Biochemist: The target is an ATP-binding protein from Acetobacteraceae.

Target sequence: MRQAPGAPALQALRLLGSREPEAIAALAEQVEEFARRCGCAAPAAQQLALVAEEVLTNIARHAWPDDKPRSFAVAVEARRGADAVEVTLTTEDDGIPFDPTAAAAPDLEAALEDRPIGGLGIHFIRSMTDAQSYSRSGGRNRLTVRKTCPLDGGG

Starting minibinder sequence: NKELSKEEKRKLGEKMLEFAEILRDLIEEKPKQAYALAMMALNYALRRLGKEDAEKLEKEIKEAQKKAKNIEELARLMMETLIKFAEFLKR

Backbone model:
Amino acid sequence: MRQAPGAPALQALRLLGSREPEAIAALAEQVEEFARRCGCAAPAAQQLALVAEEVLTNIARHAWPDDKPRSFAVAVEARRGADAVEVTLTTEDDGIPFDPTAAAAPDLEAALEDRPIGGLGIHFIRSMTDAQSYSRSGGRNRLTVRKTCPLDGGG
Amino acid sequence: NKELSKEEKRKLGEKMLEFAEILRDLIEEKPKQAYALAMMALNYALRRLGKEDAEKLEKEIKEAQKKAKNIEELARLMMETLIKFAEFLKR
């Protein structure tokens, strides 16, 4: 029996999240590389890197009201279909309750002069992903975001 | 943030241009999504820049935001800001 090299219908990557900015940047790069290996087109994989960095940074900044080193679970799953790759990023932390999916969508057409530069990361995650879900159980936050990615023509 | 080396600035600029290529394809069809992507790409840069360069980029973003009259123009001006600053970093 021969195991085929390449991307099976479901692939997974398990990572340990960190509060350190360089570690977060490296994790986001690993998410991008994983998505490319699973058949995602480059632009979608690049968008997933931005989503991952925002999700991980929000946890690093907000999950614990201290400056102590902390770790948290990061899982990336990819399900390859006939026409697309469905990529799901899941995080789980033991920080304080925080549901980013409950945040109100910004009114991007309102007052242009007052648009802040920062503080919009959660809302931008919504705009770049197809689905987001949050649950709180057993003292843990679990966030899942999902993006349907076009297939790479040659990559 | 630590000051970036010339090579680190060049790499950051190249990454910013990669995001700009995605934006170029989105602005007319999905201007709200393009604006969101542009702001995340600009924040990606801000997190990596040293203090002086980050302050420069922040000022350029605010100045561009004041010029826009609708969301499509806002996304275009943010993309232009991203490209201009990427080229600055690569020099």
């Amino acid at each position: 029996m021969r195991q085929a090299p390449g991307a099976p219908a479901l692939q997974a990557l398990r990572l340990l999240g960190s509060r350190e900015p360089e570690a977060i940047a490296a994790l986001a790069e690993q998410v991008e590389e994983f998505a490319r290996r699973c058949g995602c087109a480059a632009p979608a994989a690049q968008q997933l890197a931005l989503v991952a960095e925002e999700v991980l940074t929000n946890i690093a900044r907000h999950a614990w009201p201290d400056d102590k080193p902390r770790s948290f679970a990061v899982a990336v799953e990819a399900r390859r279909g006939a026409d697309a790759v469905e990529v799901t990023l899941t995080t789980e932390d033991d920080g304080i309750p925080f549901d980013p999916t409950a945040a109100a969508a910004p009114d991007l057409e309102a007052a242009l002069e007052d648009r802040p530069i920062g503080g919009l990361g959660i809302h931008f995650i919504r705009s770049m992903t197809d689905a987001q879900s949050y649950s709180r159980s057993g003292g843990r936050n679990r966030l899942t975001v999902r993006k349907t990615c076009p297939l790479d023509g040659g990559g | 943030n630590k000051e970036l080396s010339k090579e680190e600035k060049r790499k950051l600029g190249e990454k910013m241009l990669e995001f700009a290529e995605i934006l170029r394809d989105l602005i007319e069809e999905k201007p709200k999504q393009a604006y969101a992507l542009a702001m995340m790409a600009l924040n990606y840069a801000l997190r990596r820049l040293g203090k002086e360069d980050a302050e420069k980029l922040e000022k350029e973003i605010k100045e561009a935001q004041k010029k826009a009259k609708n969301i499509e123009e806002l996304a275009r001006l943010m993309m232009e800001t991203l490209i201009k600053f990427a080229e600055f970093l690569k020099r």

Everything said here about structures and binding comes from computational prediction rather than measurement.

Is binding to the target worse or better with F19L/R48K in the binder?

Structural biologist: Far worse, by prediction, so the starting design remains the parent. Its F19 rests against target Q46 and L50, while its R48 forms a salt bridge with target E53. The variant cannot be placed reliably. Leucine stays hydrophobic and lysine stays positive, so side-chain shape or reach may matter, though either replacement could be responsible.

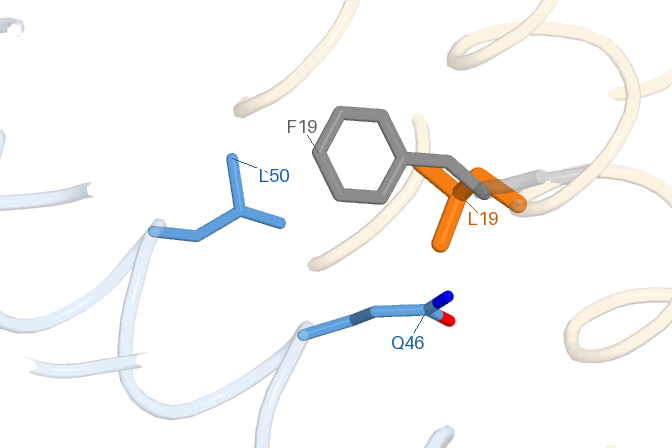
Binder F19L near target Q46 and L50, with the variant laid onto the parent's pose (old side chain gray, new orange, target residues blue). Here and below, any dashes link polar atoms that lie close in one sampled model; a bond that most other predictions lack is treated as absent in the text.

Biochemist: What about R48Y/L74D for the binder? Worth it?

Structural biologist: Probably not; binding is predicted to fall sharply, with no dependable pose. Tyrosine removes the charge that pairs with target E53. Binder L74, in helix 4, only grazes target L112 and R115, but putting a charge there could also disturb the binder's own packing.

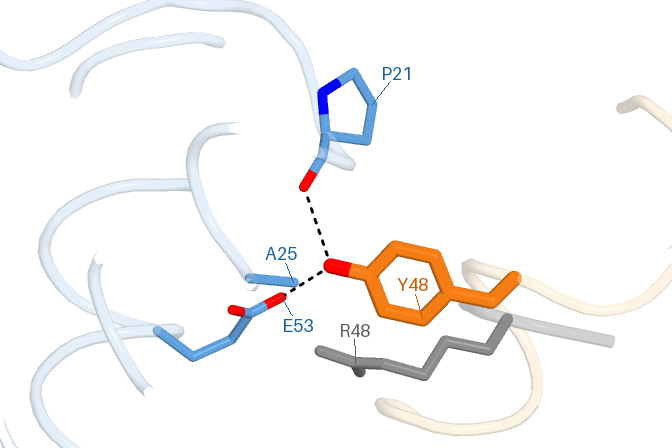
Binder R48Y with target P21, A25 and E53.

Biochemist: How's binding affected by E18L/L37R?

Structural biologist: Very negatively, in the model, and the bound arrangement becomes uncertain. The parent's E18 hydrogen-bonds to target Q46, despite lying near the like-charged target E32, and its L37 leans on target M128. Losing that hydrogen bond could hurt, as could bringing arginine into a hydrophobic contact.

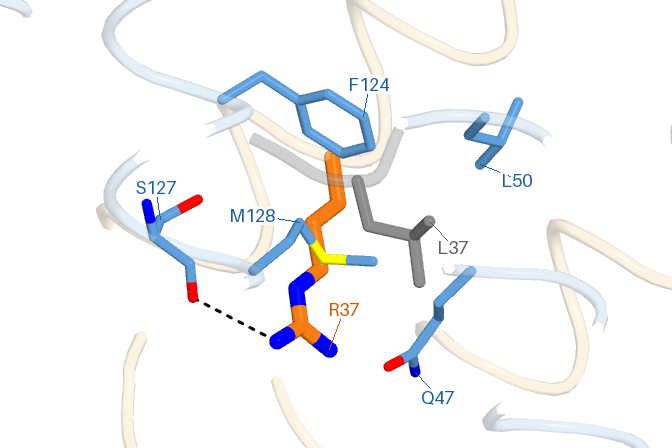
Binder L37R with target Q47, L50, F124, S127 and M128.

Biochemist: Is binding diminished in the L37D/N70H variant?

Structural biologist: Yes, predicted binding is greatly diminished, and no convincing complex emerges. Binder N70 is a loop residue that just brushes target L112. The likelier cause is L37D, which offers a carboxylate to the nonpolar target M128, but this design doesn't separate the two.

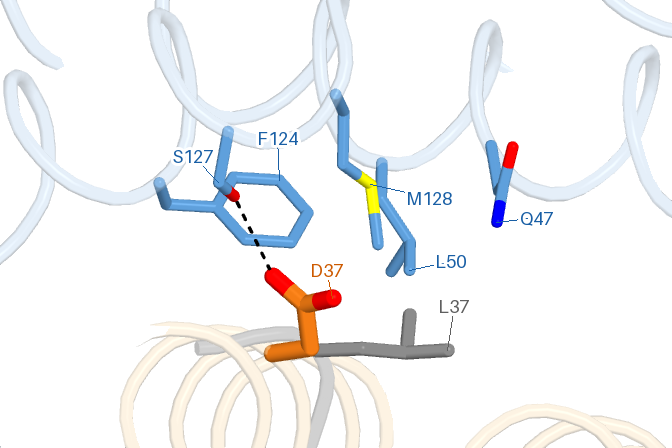
Binder L37D with target Q47, L50, F124, S127 and M128.

Biochemist: G13A/N43Q: keep or toss, binding-wise?

Structural biologist: Keep; predicted binding improves, and this becomes the parent. In helix 2, binder N43 hardly reaches target I117, whereas the longer glutamine hydrogen-bonds to its backbone. Binder Y35 and M39 gain packing against target L120, and binder L37 against target F124, although binder M39 and M40 let go of target F124 and L50, respectively. Position 13 has no stable target contact before or after. Alanine may steady helix 1, so either replacement could contribute.

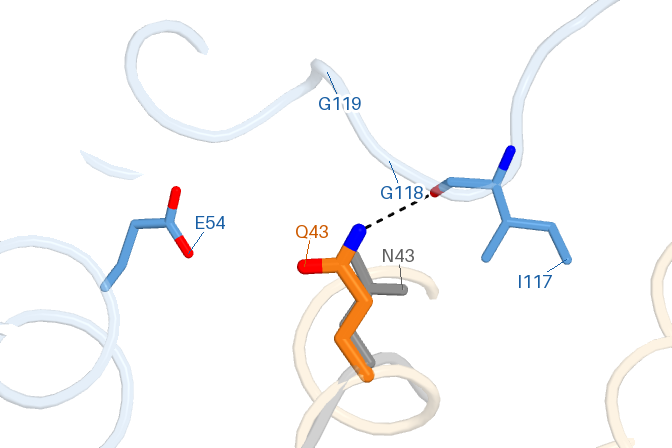
Binder N43Q with target E54, I117, G118 and G119.

Biochemist: Is binding worse or better with L37G/R47K?

Structural biologist: Much worse, as computed, with no trustworthy pose. Glycine removes the side chain covering target F124 and M128 and may loosen helix 2. The parent's R47 forms salt bridges with target E53 and E54, an arrangement lysine might not reproduce despite its matching charge.

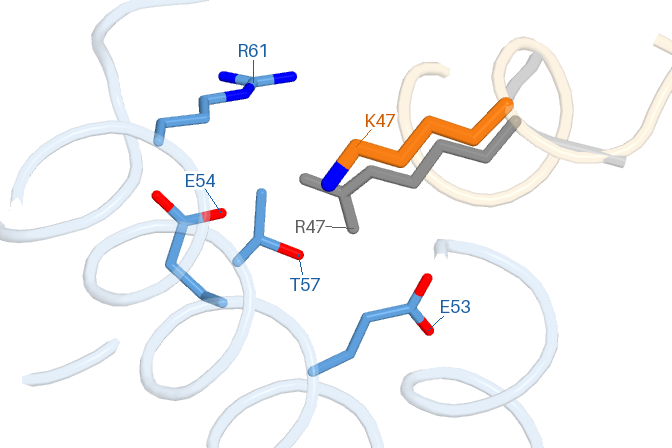
Binder R47K with target E53, E54, T57 and R61.

Biochemist: Is I22V/K32V worth making?

Structural biologist: Probably not; binding is predicted to fall. Valine at binder position 22 still meets target P43, but valine at 32 only skims target L108, where lysine packs in the parent. Binder E18 also loses its packing against target Q46. The shorter side chains may fill the interface less well.

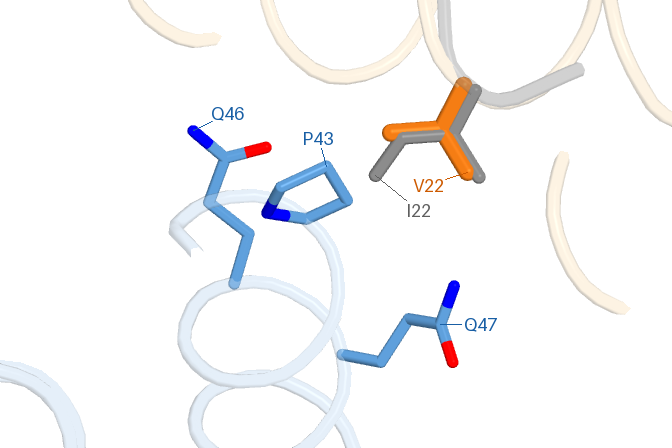
Binder I22V with target P43, Q46 and Q47.

Biochemist: How does Y35F/R48W affect binding?

Structural biologist: Negatively, with a large predicted loss. The parent's Y35 lies against target L108, R115 and L120, and its R48 pairs with target E53. Phenylalanine preserves the ring, whereas tryptophan trades a charge for bulk. That makes R48W the stronger suspect, though there is no reliable pose to check.

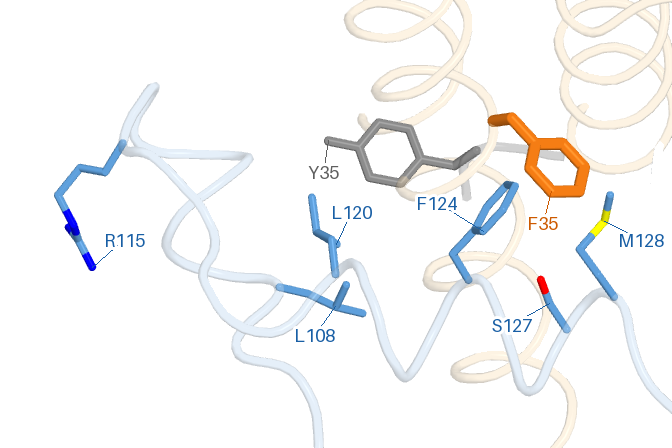
Binder Y35F with target L108, R115, L120, F124, S127 and M128.

Biochemist: Is binding diminished with I22Y/R47D?

Structural biologist: Yes, severely, according to the prediction, which leaves the binder's placement unresolved. Aspartate at 47 would face the acidic target E53 and E54, plausibly turning attraction into repulsion. Tyrosine may also be too large where binder I22 meets target P43.

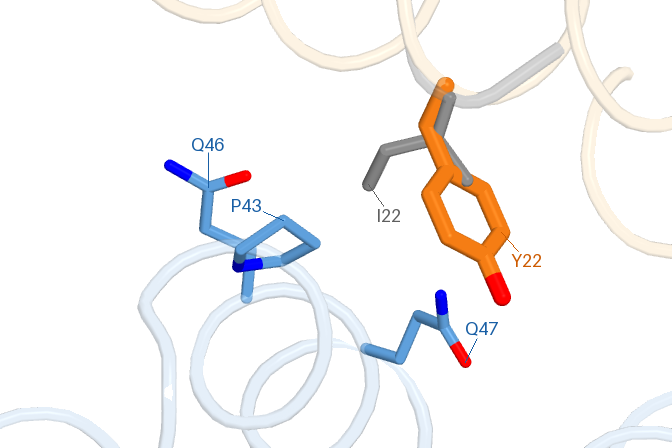
Binder I22Y near target P43, Q46 and Q47, with the variant laid onto the parent's pose.

Biochemist: Keep or toss Q33M/R47I?

Structural biologist: Toss; modelled binding is far worse, with no clear docking arrangement. Binder Q33 sits against target S127 and M128 and hydrogen-bonds to the backbone of that serine. Methionine's side chain cannot make this bond, and isoleucine cannot form salt bridges with target E53 and E54. Either loss could matter.

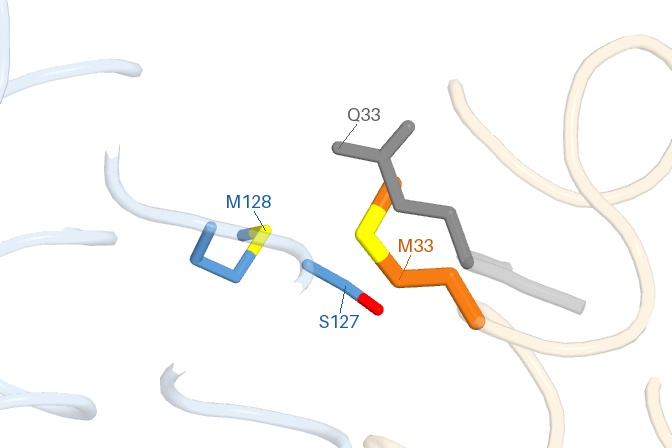
Binder Q33M with target S127 and M128.

Biochemist: Does E58F/Q65M make binding worse or better?

Structural biologist: Worse, in the prediction. Both sit in helix 3. Binder position 58 switches its packing from target I117 to L112, and position 65 goes from brushing target L112, R115 and P116 to resting on target L108. Meanwhile, binder E18 and F19 lose packing with target Q46, and binder K32 with target L108. The new hydrophobic contacts apparently don't compensate.

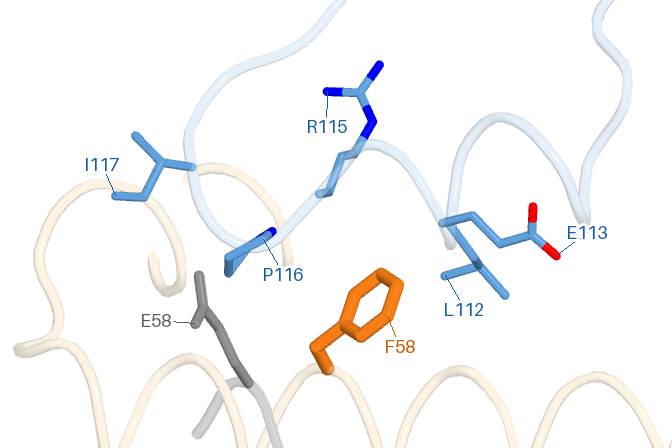
Binder E58F with target L112, E113, R115, P116 and I117.

Biochemist: Would F19T/K32L be worth it?

Structural biologist: Probably not; a steep drop in binding is expected. Leucine at 32 maintains contact with target L108. Threonine at 19 hydrogen-bonds to target Q46 but gives up the ring's packing against that residue and target L50. Binder K15 gains a backbone hydrogen bond to target Q46, while binder E18 loses its hold there and binder L74 leaves target R115. Polar bonds seem a poor substitute for the aromatic packing.

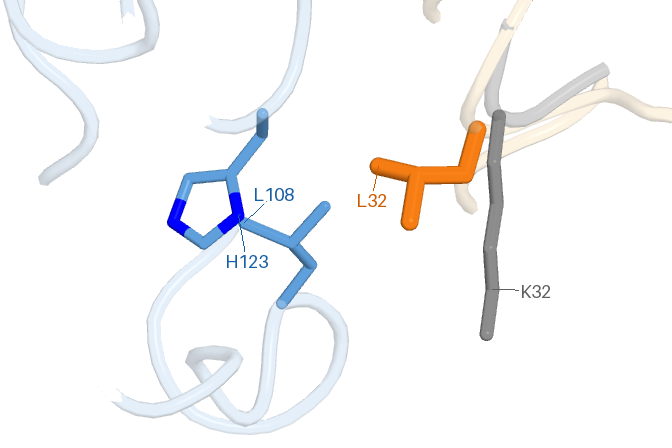
Binder K32L with target L108 and H123.

Biochemist: How's binding affected by F19V/Q33R?

Structural biologist: Very negatively, as modelled, and no pose is credible. Valine again removes the ring lying on target Q46 and L50. Arginine may fit poorly where binder Q33 meets target S127 and M128, so the blame can't be assigned to one position.

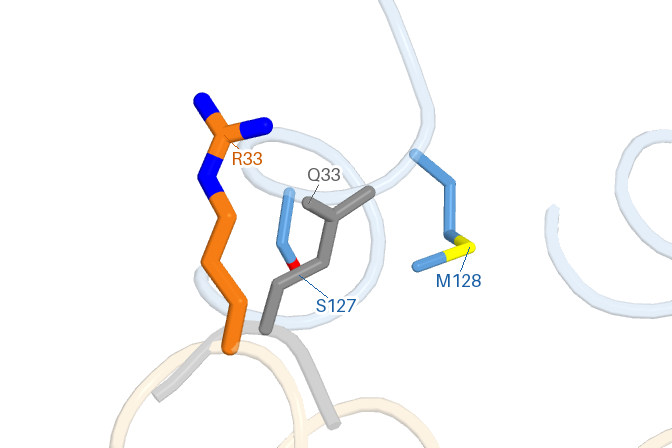
Binder Q33R with target S127 and M128.

Biochemist: Is binding diminished in the K15M/K62Y variant?

Structural biologist: Yes, the computed loss is large, and the complex is poorly defined. Binder K15, in helix 1, forms a salt bridge with target E32 that methionine cannot make. Binder K62 has only glancing contact with target I117, so the lost bridge is the simpler explanation, although the tyrosine could contribute.

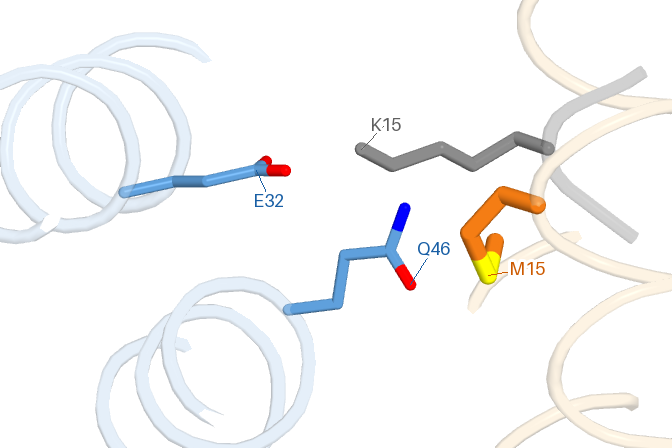
Binder K15M with target E32 and Q46.

Biochemist: K15H/K69T: keep or toss?

Structural biologist: Toss; predicted binding worsens greatly. Neither new residue keeps a stable target contact, so the bridge to target E32 goes, along with a faint touch between binder loop residue K69 and target L112. Binder Q33 also releases target S127, and binder L74 releases target R115. This again suggests that binder K15 helps anchor the interface.

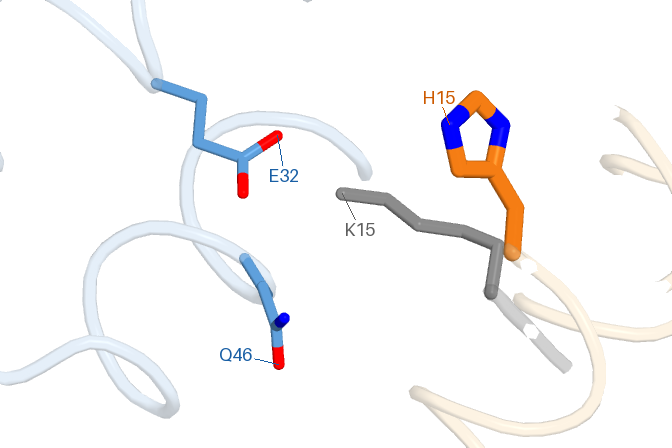
Binder K15H with target E32 and Q46.

Biochemist: Is binding worse or better with F19L/L46V?

Structural biologist: Far worse, by prediction, and the binder shifts position. Its residue 19 leaves target Q46 and L50 and merely grazes target L112, while its residue 46 loses a light touch on target I117. Binder E18, Q33 and M39 lose packing too. Every design replacing F19 fares badly, suggesting that the ring helps seat helix 1, though it is never replaced alone.

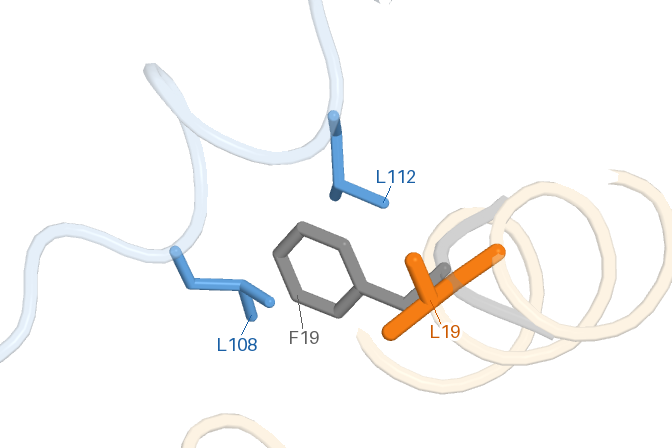
Binder F19L near target L108 and L112, with the parent laid onto the new pose.

Biochemist: And Q65M/L74F, is that worth it?

Structural biologist: Not for binding; little change is expected, so the parent stays. Binder position 65 still only skims the target, and position 74 trades packing on target R115 for L112. Binder L46 gains packing with target I117, but binder Q43 loses its hydrogen bond there, and binder K32 and L37 part from target L108 and F124, respectively. Gains and losses may roughly cancel.

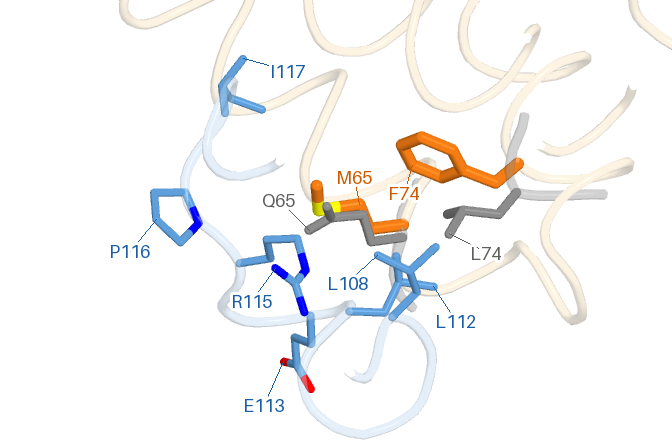
Binder Q65M/L74F with target L108, L112, E113, R115, P116 and I117.

Biochemist: How's binding affected by Y35F/Y44S?

Structural biologist: Positively; a gain is predicted, and both replacements are carried forward. Binder F35 retains target L108 and L120 and exchanges target R115 for A111 and I117, a nonpolar setting that may suit a ring without a hydroxyl. Binder position 44 gives up packing on target L50 for a serine hydrogen bond to target E53. Binder Q65 now packs against target A111 and bonds to its backbone.

In exchange, target I117 loses its packing with binder M39 and its hydrogen bond with binder Q43, and binder R47 no longer bridges to target E54. Neither replacement earns sole credit, but the result points further toward R48W as the trouble in Y35F/R48W.

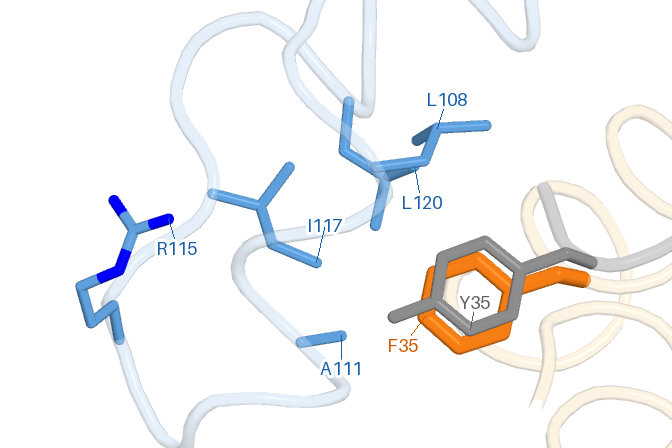
Binder Y35F with target L108, A111, R115, I117 and L120.

Biochemist: Which design comes out best overall?

Structural biologist: The one carrying G13A/Y35F/N43Q/Y44S. It is predicted to bind far better than the starting design, and its interface is modelled with confidence.

Its sequence: NKELSKEEKRKLAEKMLEFAEILRDLIEEKPKQAFALAMMALQSALRRLGKEDAEKLEKEIKEAQKKAKNIEELARLMMETLIKFAEFLKR

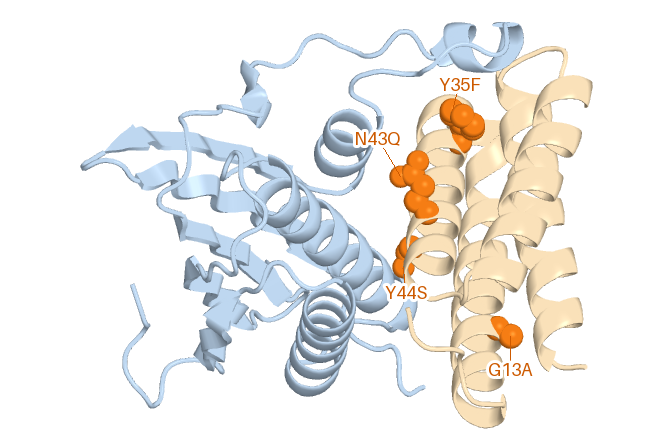
The whole final complex, with the target pale blue, the binder pale orange and side chains that differ from the start as orange spheres.

Biochemist: So what does this target want from a binder?

Structural biologist: The predictions favor a hydrophobic face on helix 2, with binder F35, A36, L37, M39 and M40 covering target L108, A111, I117, L120, F124 and M128. Binder I71 and L74 extend that cover to target L112. On helix 1, they favor aromatic F19 against target Q46 and L50, with binder I22 on target P43.

Around that packing, they favor positive partners for the target's acids: binder K15 for target E32, and binder R47 and R48 for target E53, which also takes a hydrogen bond from the small, polar binder S44. Binder A13 and Q43 are favored as a pair, although the glutamine's hydrogen bond doesn't persist in the final model.

Predicted binding suffers in designs that remove the ring at binder position 19, put a charge or glycine at 37, or replace Q33, K15, R47 or R48, even with lysine standing in for arginine. Because the replacements all come in pairs, these preferences are inferences, firmest where different replacements at one position agree.